Biochemist: The target is endoglucanase-1 from Aspergillus aculeatus: QQAQLCDQYATYTGGVYTINNNLWGKDAGSGSQCTTVNSASSAGTSWSTKWNWSGGENSVKSYANSGLTFNKKLVSQISQIPTTARWSYDNTGIRADVAYDLFTAADINHVTWSGDYELMIWLARYGGVQPIGSQIATATVDGQTWELWYGANGSQKTYSFVAPTPITSFQGDVNDFFKYLTQNHGFPASSQYLITLQFGTEPFTGGPATLSVSNWSASVQ

The starting minibinder is: VEDLTEEELENLLAAAAEAIKAYLEEEEPIDPDDVTAVEAVPPGGYLVEYEGELYVLYKGRVVKQK

Predicted complex (target, then binder):
Amino acid sequence: QQAQLCDQYATYTGGVYTINNNLWGKDAGSGSQCTTVNSASSAGTSWSTKWNWSGGENSVKSYANSGLTFNKKLVSQISQIPTTARWSYDNTGIRADVAYDLFTAADINHVTWSGDYELMIWLARYGGVQPIGSQIATATVDGQTWELWYGANGSQKTYSFVAPTPITSFQGDVNDFFKYLTQNHGFPASSQYLITLQFGTEPFTGGPATLSVSNWSASVQ
Amino acid sequence: VEDLTEEELENLLAAAAEAIKAYLEEEEPIDPDDVTAVEAVPPGGYLVEYEGELYVLYKGRVVKQK
Repeated sequence: QQAQLCDQYATYTGGVYTINNNLWGKDAGSGSQCTTVNSASSAGTSWSTKWNWSGGENSVKSYANSGLTFNKKLVSQISQIPTTARWSYDNTGIRADVAYDLFTAADINHVTWSGDYELMIWLARYGGVQPIGSQIATATVDGQTWELWYGANGSQKTYSFVAPTPITSFQGDVNDFFKYLTQNHGFPASSQYLITLQFGTEPFTGGPATLSVSNWSASVQ
Repeated sequence: VEDLTEEELENLLAAAAEAIKAYLEEEEPIDPDDVTAVEAVPPGGYLVEYEGELYVLYKGRVVKQK
């Protein structure tokens, strides 16, 4: 065990990876969450997060995550974003998702906790939780079928690819999701920088529950 | 506010104004100049103030603080 993160915004950085407890929405309900870092190095990350949340049924309480530090590039100049995610939840009677979260912006110096566009890839959802907006399509990316959801919050446009059943062992290229959006939904890849790439879980309510991430890694090439 | 460039601060306040508008379900735009940046909350959120209330801004969303 490299660290235990129990404070609201506690972090641990190992190499190009930062593990975040990130209880940003805790005031919407009651409960607690601690994130345990097992390893974070060039070989990838291993971590877990244990939580219990009640109240604020439709509000996200946290986004405990592992994030990659990388040189920001225009999406059109990215050749590939290979990634691996292996994870499990010990309690699936919860209201939560397990998802990648990426942001892009026209300004390379944009803050990294928001963007002009948000891309989420939901490997799982439990308890009927929904992404922002509404389903606008069924998409095939790399031979997998996804629900494609779209919603806007002011100037931020969010696309969410949602697996119809949980994917607990995922290997793929996130750039293929951007290519799909570019080809089918007008995503402006030549003018948007990728600025944020994270993987984690958004609990709404339930628990006690533990998400265990036995391996998460990514790179932007 | 500390360690933010002028451009970063402008982007923060614009994002906060949009998120607070959505949170409050207001019909009228919120002027970013009416939002005050208070402090960073690692790992990448920001505490802001609007009309005497505190909000944590993260991922283009806010949660009103108690």

All structures and binding outcomes here are computed predictions, not measurements.

What's the binding outcome of Y58R in the binder?

Structural biologist: A predicted reduction, so the starting design remains our baseline. A flexible, positive side chain replaces an aromatic ring in the third strand. Neither design docks convincingly, so contacts can't explain the drop.

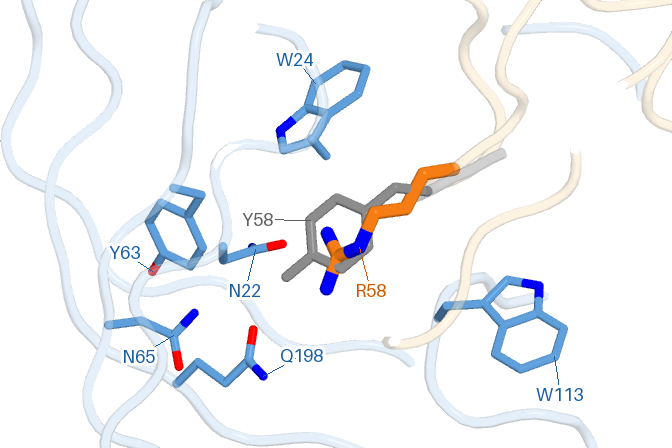
Y58R, with the old side chain in gray, the new one in orange, and target residues including Asn22, Trp24 and Trp113 in blue. Dashes in these pictures mark polar contacts in a single prediction; the text follows the consensus of the predictions, so the two can differ.

Biochemist: Describe the change in predicted affinity from V41L with R61W.

Structural biologist: Predicted affinity holds steady, and neither mutation is kept. Leu41, in the binder's first strand, rests against target Tyr9, while Trp61, in its fourth, meets target Trp24 and Ile132. These hydrophobic contacts bring no clear advantage.

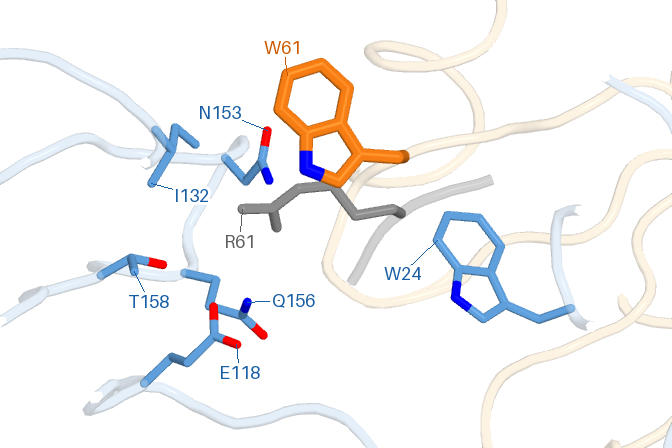
R61W among target residues including Trp24, Ile132 and Asn153.

Biochemist: G60N: good idea or bad idea for binding?

Structural biologist: Good idea: predicted affinity rises, and this mutant becomes the baseline. The binder now has a defined placement, with Asn60 in a loop lying against target Asn153 and Gln156 and hydrogen bonding to the former's backbone. An amide plausibly suits this polar patch, offering hydrogen-bonding groups that glycine lacks.

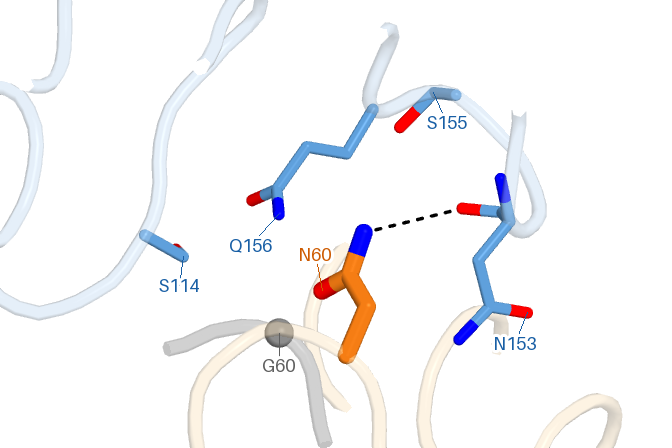
G60N with target Ser114, Asn153, Ser155 and Gln156.

Biochemist: Help me understand how Y46L with L57M affects recognition of the target.

Structural biologist: Modelled recognition improves greatly, and both mutations enter the baseline. Binder position 46, in the second strand, contacts target Trp113 before and after. In the third strand, Met57 presses on that ring where leucine only grazes it, and binder Leu12 gains contact with target Val111. The hydrophobic fit around the tryptophan may be better, but this mutant alone can't apportion credit.

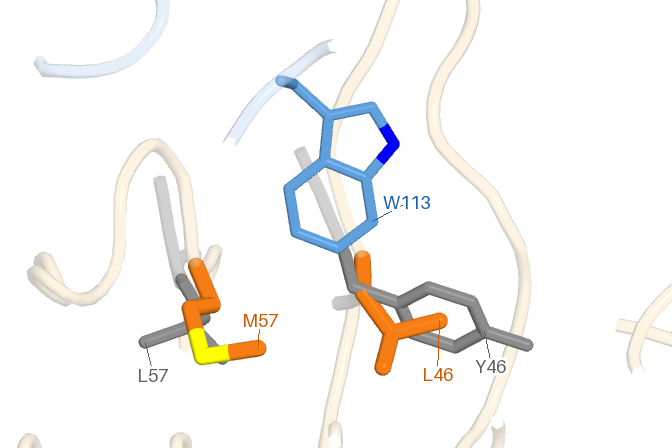
Y46L and L57M beside target Trp113.

Biochemist: Is R61W with Q65E a gain or a loss, in your view?

Structural biologist: Seemingly a large loss in predicted binding, so both are dropped. Binder Trp61 keeps arginine's contacts with target Trp24 and Asn153 and adds Ile132. In the binder's tail, Glu65 puts a negative charge near target Asp27, which glutamine merely brushes. Repulsion is a plausible culprit, though the bulky tryptophan may contribute.

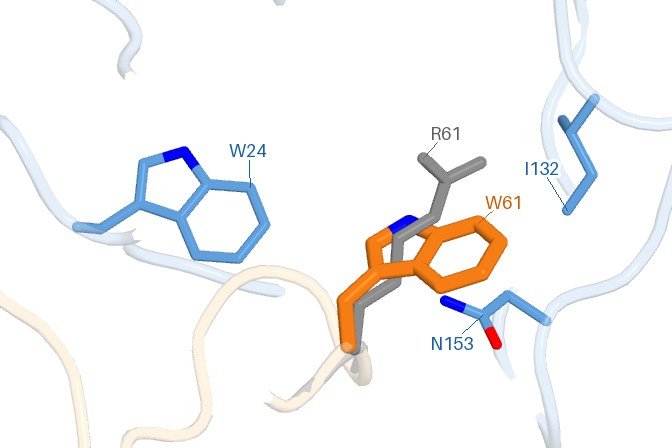
R61W with target Trp24, Ile132 and Asn153.

Biochemist: What's the verdict on M57L?

Structural biologist: Slightly favourable for predicted binding, making this the baseline. Both side chains sit against target Trp113, and binder Lys59 loses a salt bridge to target Glu118, so the contacts don't explain the gain. Restoring leucine does isolate Y46L, however, as the source of the earlier large improvement. Perhaps leucine at 46 fits beside the tryptophan better than the larger tyrosine.

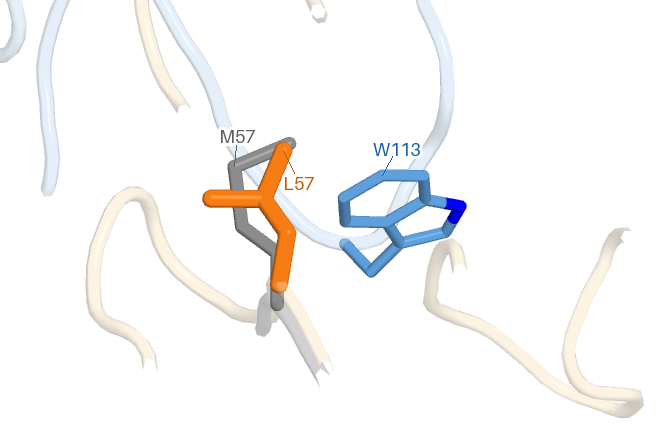
M57L beside target Trp113.

Biochemist: What's the binding outcome of Y58F?

Structural biologist: A large predicted reduction, so tyrosine stays. The binder's ring still meets target Trp24 and Trp113, but removing its hydroxyl removes the hydrogen bond to target Asn22. Contacts elsewhere rearrange too. I infer that the hydroxyl helps fix the ring's position in this aromatic patch.

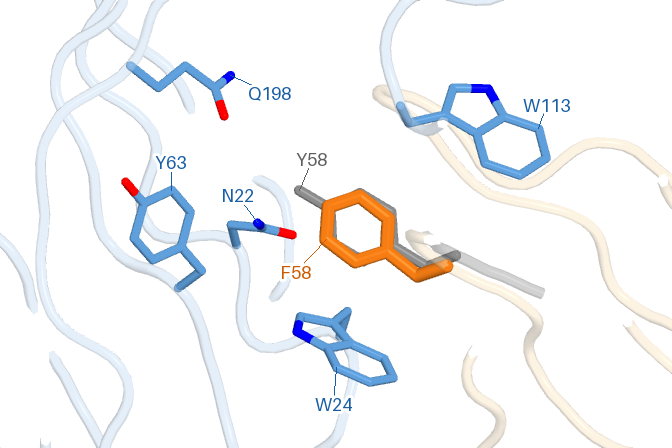
Y58F among target residues including Asn22, Trp24 and Trp113.

Biochemist: How does predicted affinity change with V63H?

Structural biologist: It falls sharply, and the baseline stands. Val63, in the binder's fourth strand, nestles against target Trp24, Gly25, Asp27 and Ala28. Histidine loses touch with Asp27 and Ala28, suggesting that a larger, more polar ring fits this surface less well than compact valine.

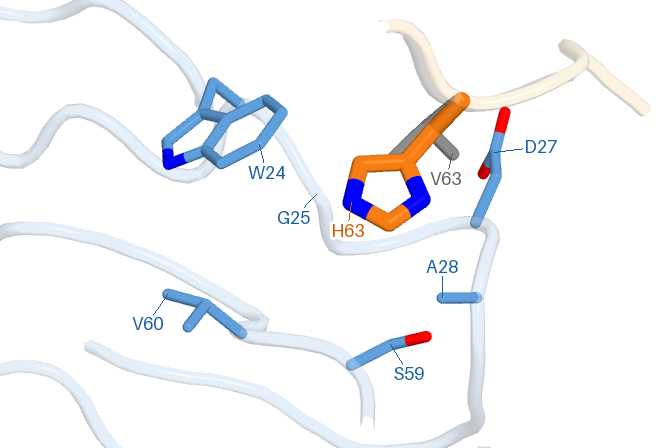
V63H with target residues including Trp24, Gly25, Asp27 and Ala28.

Biochemist: And Q65N, good idea or bad?

Structural biologist: Bad idea; predicted binding drops, so glutamine remains. Either amide only skims target Asp27. Elsewhere, binder Leu12 loses contact with target Val111 while new polar contacts form, leaving no clear explanation for the cost of a shorter side chain.

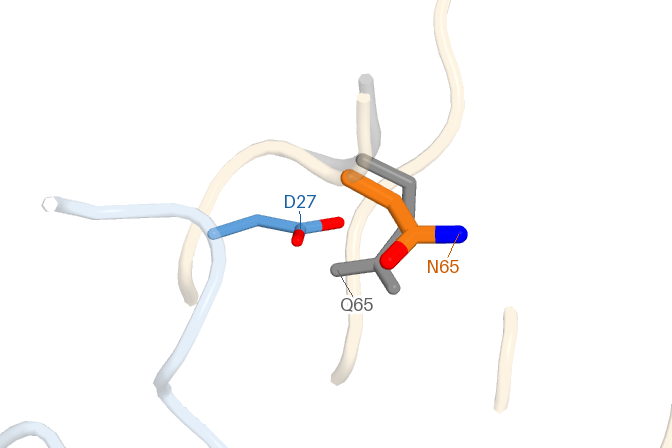
Q65N near target Asp27.

Biochemist: I wonder what L57I does to recognition.

Structural biologist: Predicted recognition suffers badly, and leucine is retained. Binder Leu57 lies against target Trp113, whereas isoleucine hardly reaches it. Binder Leu12 also leaves that ring, and binder Pro43 trades target Tyr9 and Thr11 for Asn20. Since the side chains are isomers, shape is the likely issue: isoleucine branches closer to the backbone.

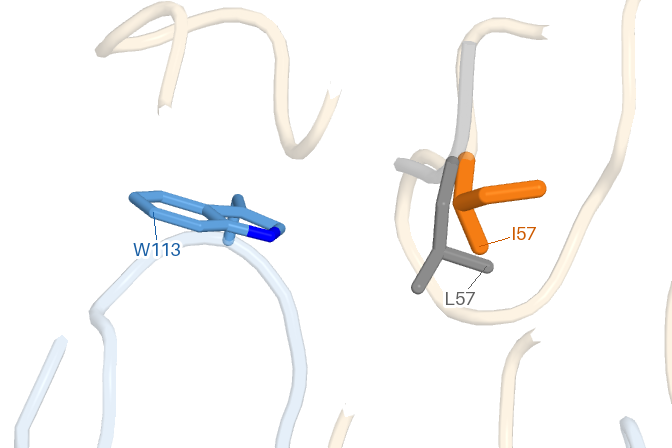
L57I beside target Trp113.

Biochemist: Would you call G45F a gain or a loss?

Structural biologist: A heavy predicted loss, so it isn't kept. Gly45, in the binder's second strand, makes only glancing contact with target Trp113. Phenylalanine reaches target Tyr9, Asn22 and Trp24, but binder Leu12 and Leu46 both lose their hold on Trp113. The added bulk seems to displace more useful packing.

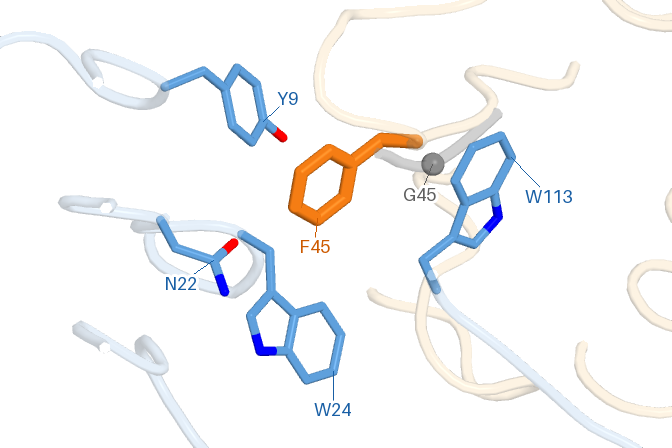
G45F with target Tyr9, Asn22, Trp24 and Trp113.

Biochemist: What's the verdict on K64R?

Structural biologist: Neutral. Predicted binding is essentially unchanged, and lysine stays. This fourth-strand binder position scarcely contacts target Asp27 with either side chain, so exchanging one positive residue for another probably matters little.

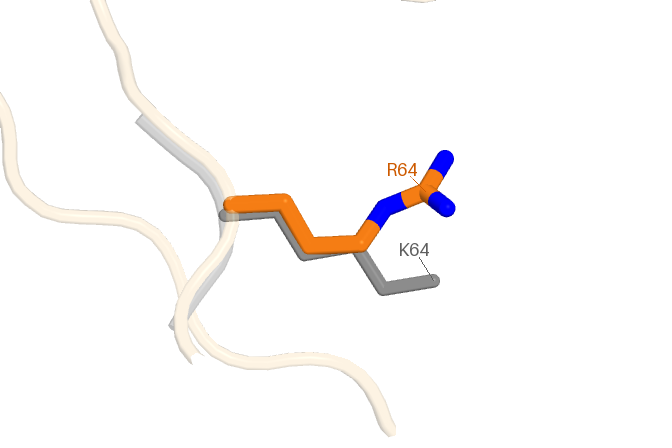
K64R, with no target residue close enough to be drawn.

Biochemist: What's the outcome of V41P together with L57Y?

Structural biologist: A reduction in predicted binding; neither carries forward. Binder Pro41 largely gives up valine's contact with target Tyr9. Binder Tyr57 still meets target Trp113, adds Ser114 and hydrogen bonds to Gln156, but the whole binder shifts and its Pro43 leaves target Tyr9 and Thr11. Proline might disturb the strand, or tyrosine might need too much room; their effects can't be separated.

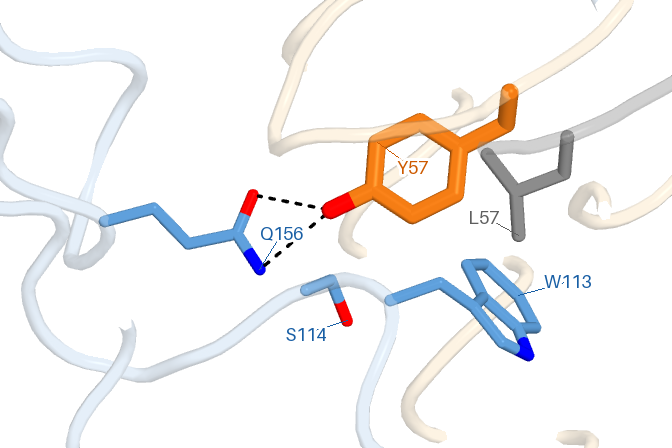
L57Y with target Trp113, Ser114 and Gln156.

Biochemist: Describe what G45I does to predicted affinity.

Structural biologist: It falls steeply, so glycine remains. Isoleucine reaches target Tyr9, but binder Leu46 again comes away from target Trp113. With both aromatic and aliphatic replacements doing this, glycine's lack of a side chain probably lets its neighbour settle against the target.

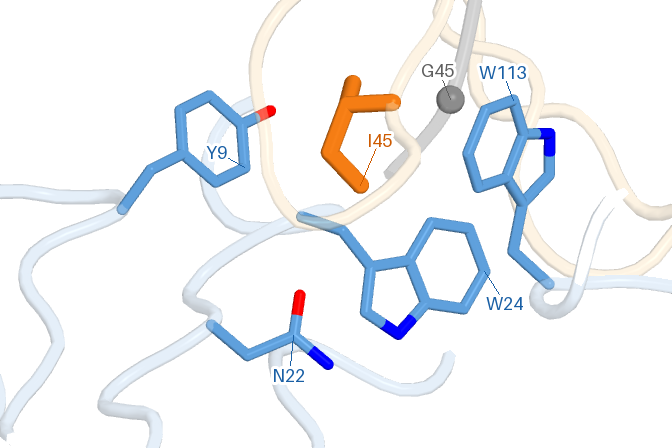
G45I with target Tyr9, Asn22, Trp24 and Trp113.

Biochemist: Y58V plus V63L: good idea or bad?

Structural biologist: Bad idea; predicted binding drops a long way, and both are discarded. The mutant has no reliable placement, so its contacts can't be interpreted. Valine lacks the ring and hydroxyl with which binder Tyr58 engages target Trp24, Trp113 and Asn22, and leucine may be too large for the spot near target Gly25. Either could contribute.

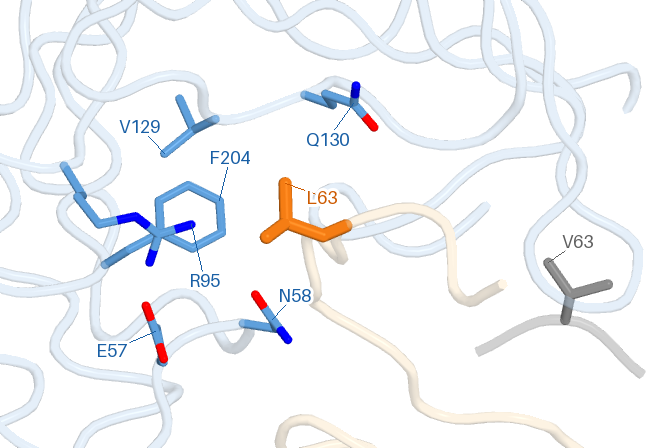
V63L, with the old binder laid onto the new pose and target residues including Glu57, Arg95 and Phe204.

Biochemist: Could you explain the effect of R61I on recognition?

Structural biologist: Predicted recognition looks essentially the same, so the baseline keeps arginine. Binder Ile61 preserves the packing against target Trp24 and Asn153 but loses the salt bridge to Glu202. That bridge may be dispensable, or offset by one that appears between binder Lys59 and target Glu118.

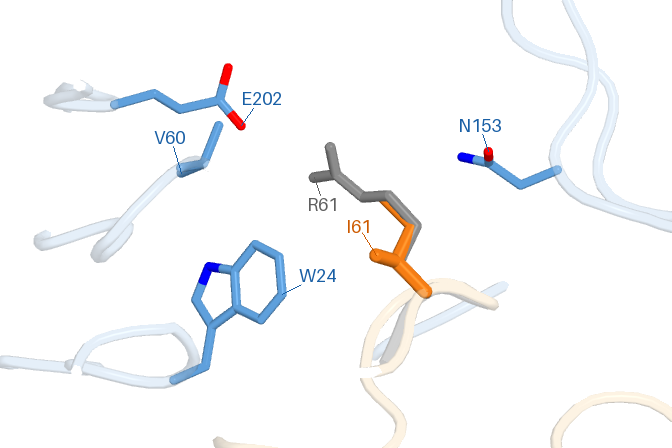
R61I with target Trp24, Val60, Asn153 and Glu202.

Biochemist: Is P43H a gain or a loss?

Structural biologist: Seemingly a wash in the predictions, and proline stays. Either ring in this binder loop rests on target Tyr9 and Thr11. A few contacts change elsewhere, but the preserved local packing may explain the tolerance.

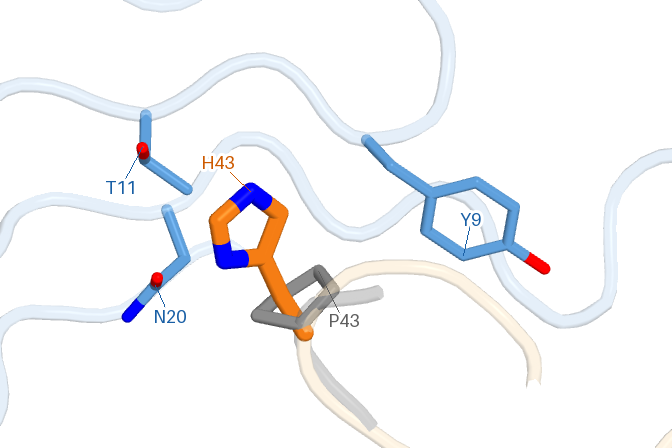
P43H with target Tyr9, Thr11 and Asn20.

Biochemist: What's the verdict on N60K?

Structural biologist: Unfavourable, with far weaker predicted binding, so asparagine is kept. Binder Lys60 still touches target Gln156, adds Ser114, and hydrogen bonds to Ser155 and the backbone of Gly115. However, it gives up both the packing and the hydrogen bond with target Asn153. The short amide's particular fit appears to be worth more than these replacements.

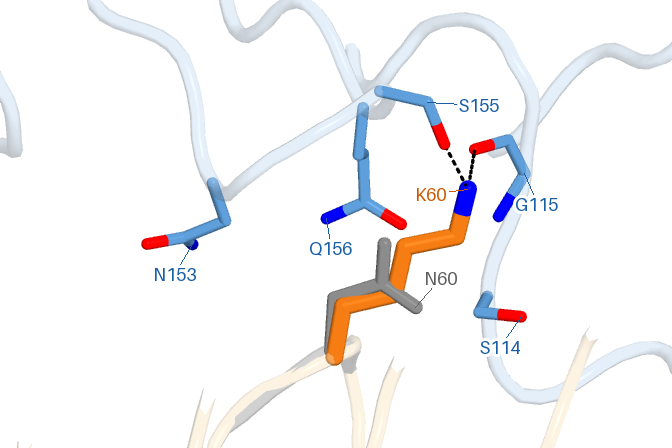
N60K with target Ser114, Gly115, Asn153, Ser155 and Gln156.

Biochemist: Which design comes out best overall?

Structural biologist: The one carrying Y46L and G60N, with a confidently modelled interface and far better predicted binding than the start: VEDLTEEELENLLAAAAEAIKAYLEEEEPIDPDDVTAVEAVPPGGLLVEYEGELYVLYKNRVVKQK

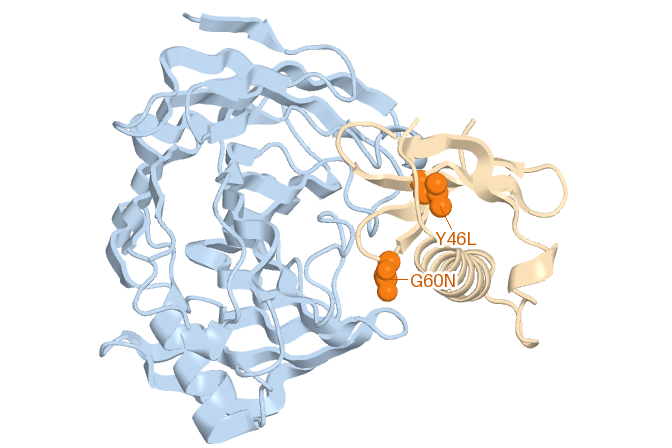
The final complex, with the target pale blue, the binder pale orange, and the side chains changed by Y46L and G60N as orange spheres.

Biochemist: So what does this target want from a binder?

Structural biologist: The predictions favour close hydrophobic packing around target Trp113 and Trp24, with well-placed polar contacts alongside. On the binder, that means leucines at 12, 46 and 57 against the target's Trp113, glycine at 45 to leave room, and compact valine at 63 beside the target's Trp24. Binder Tyr58 touches both tryptophans and offers its hydroxyl to target Asn22, while binder Asn60 hydrogen bonds to the backbone of target Asn153. Binder Lys59 pairs with the target's acidic Asp101 and Glu202, though, like Leu12, it is never mutated here.

There is some freedom at binder positions 43, 61 and 64. The predictions disfavour bulk at 45, isoleucine at 57, losing the hydroxyl at 58, lysine at 60, histidine at 63, asparagine at 65 and possibly negative charge near target Asp27. They give little reason to add new contacts at the expense of that central fit.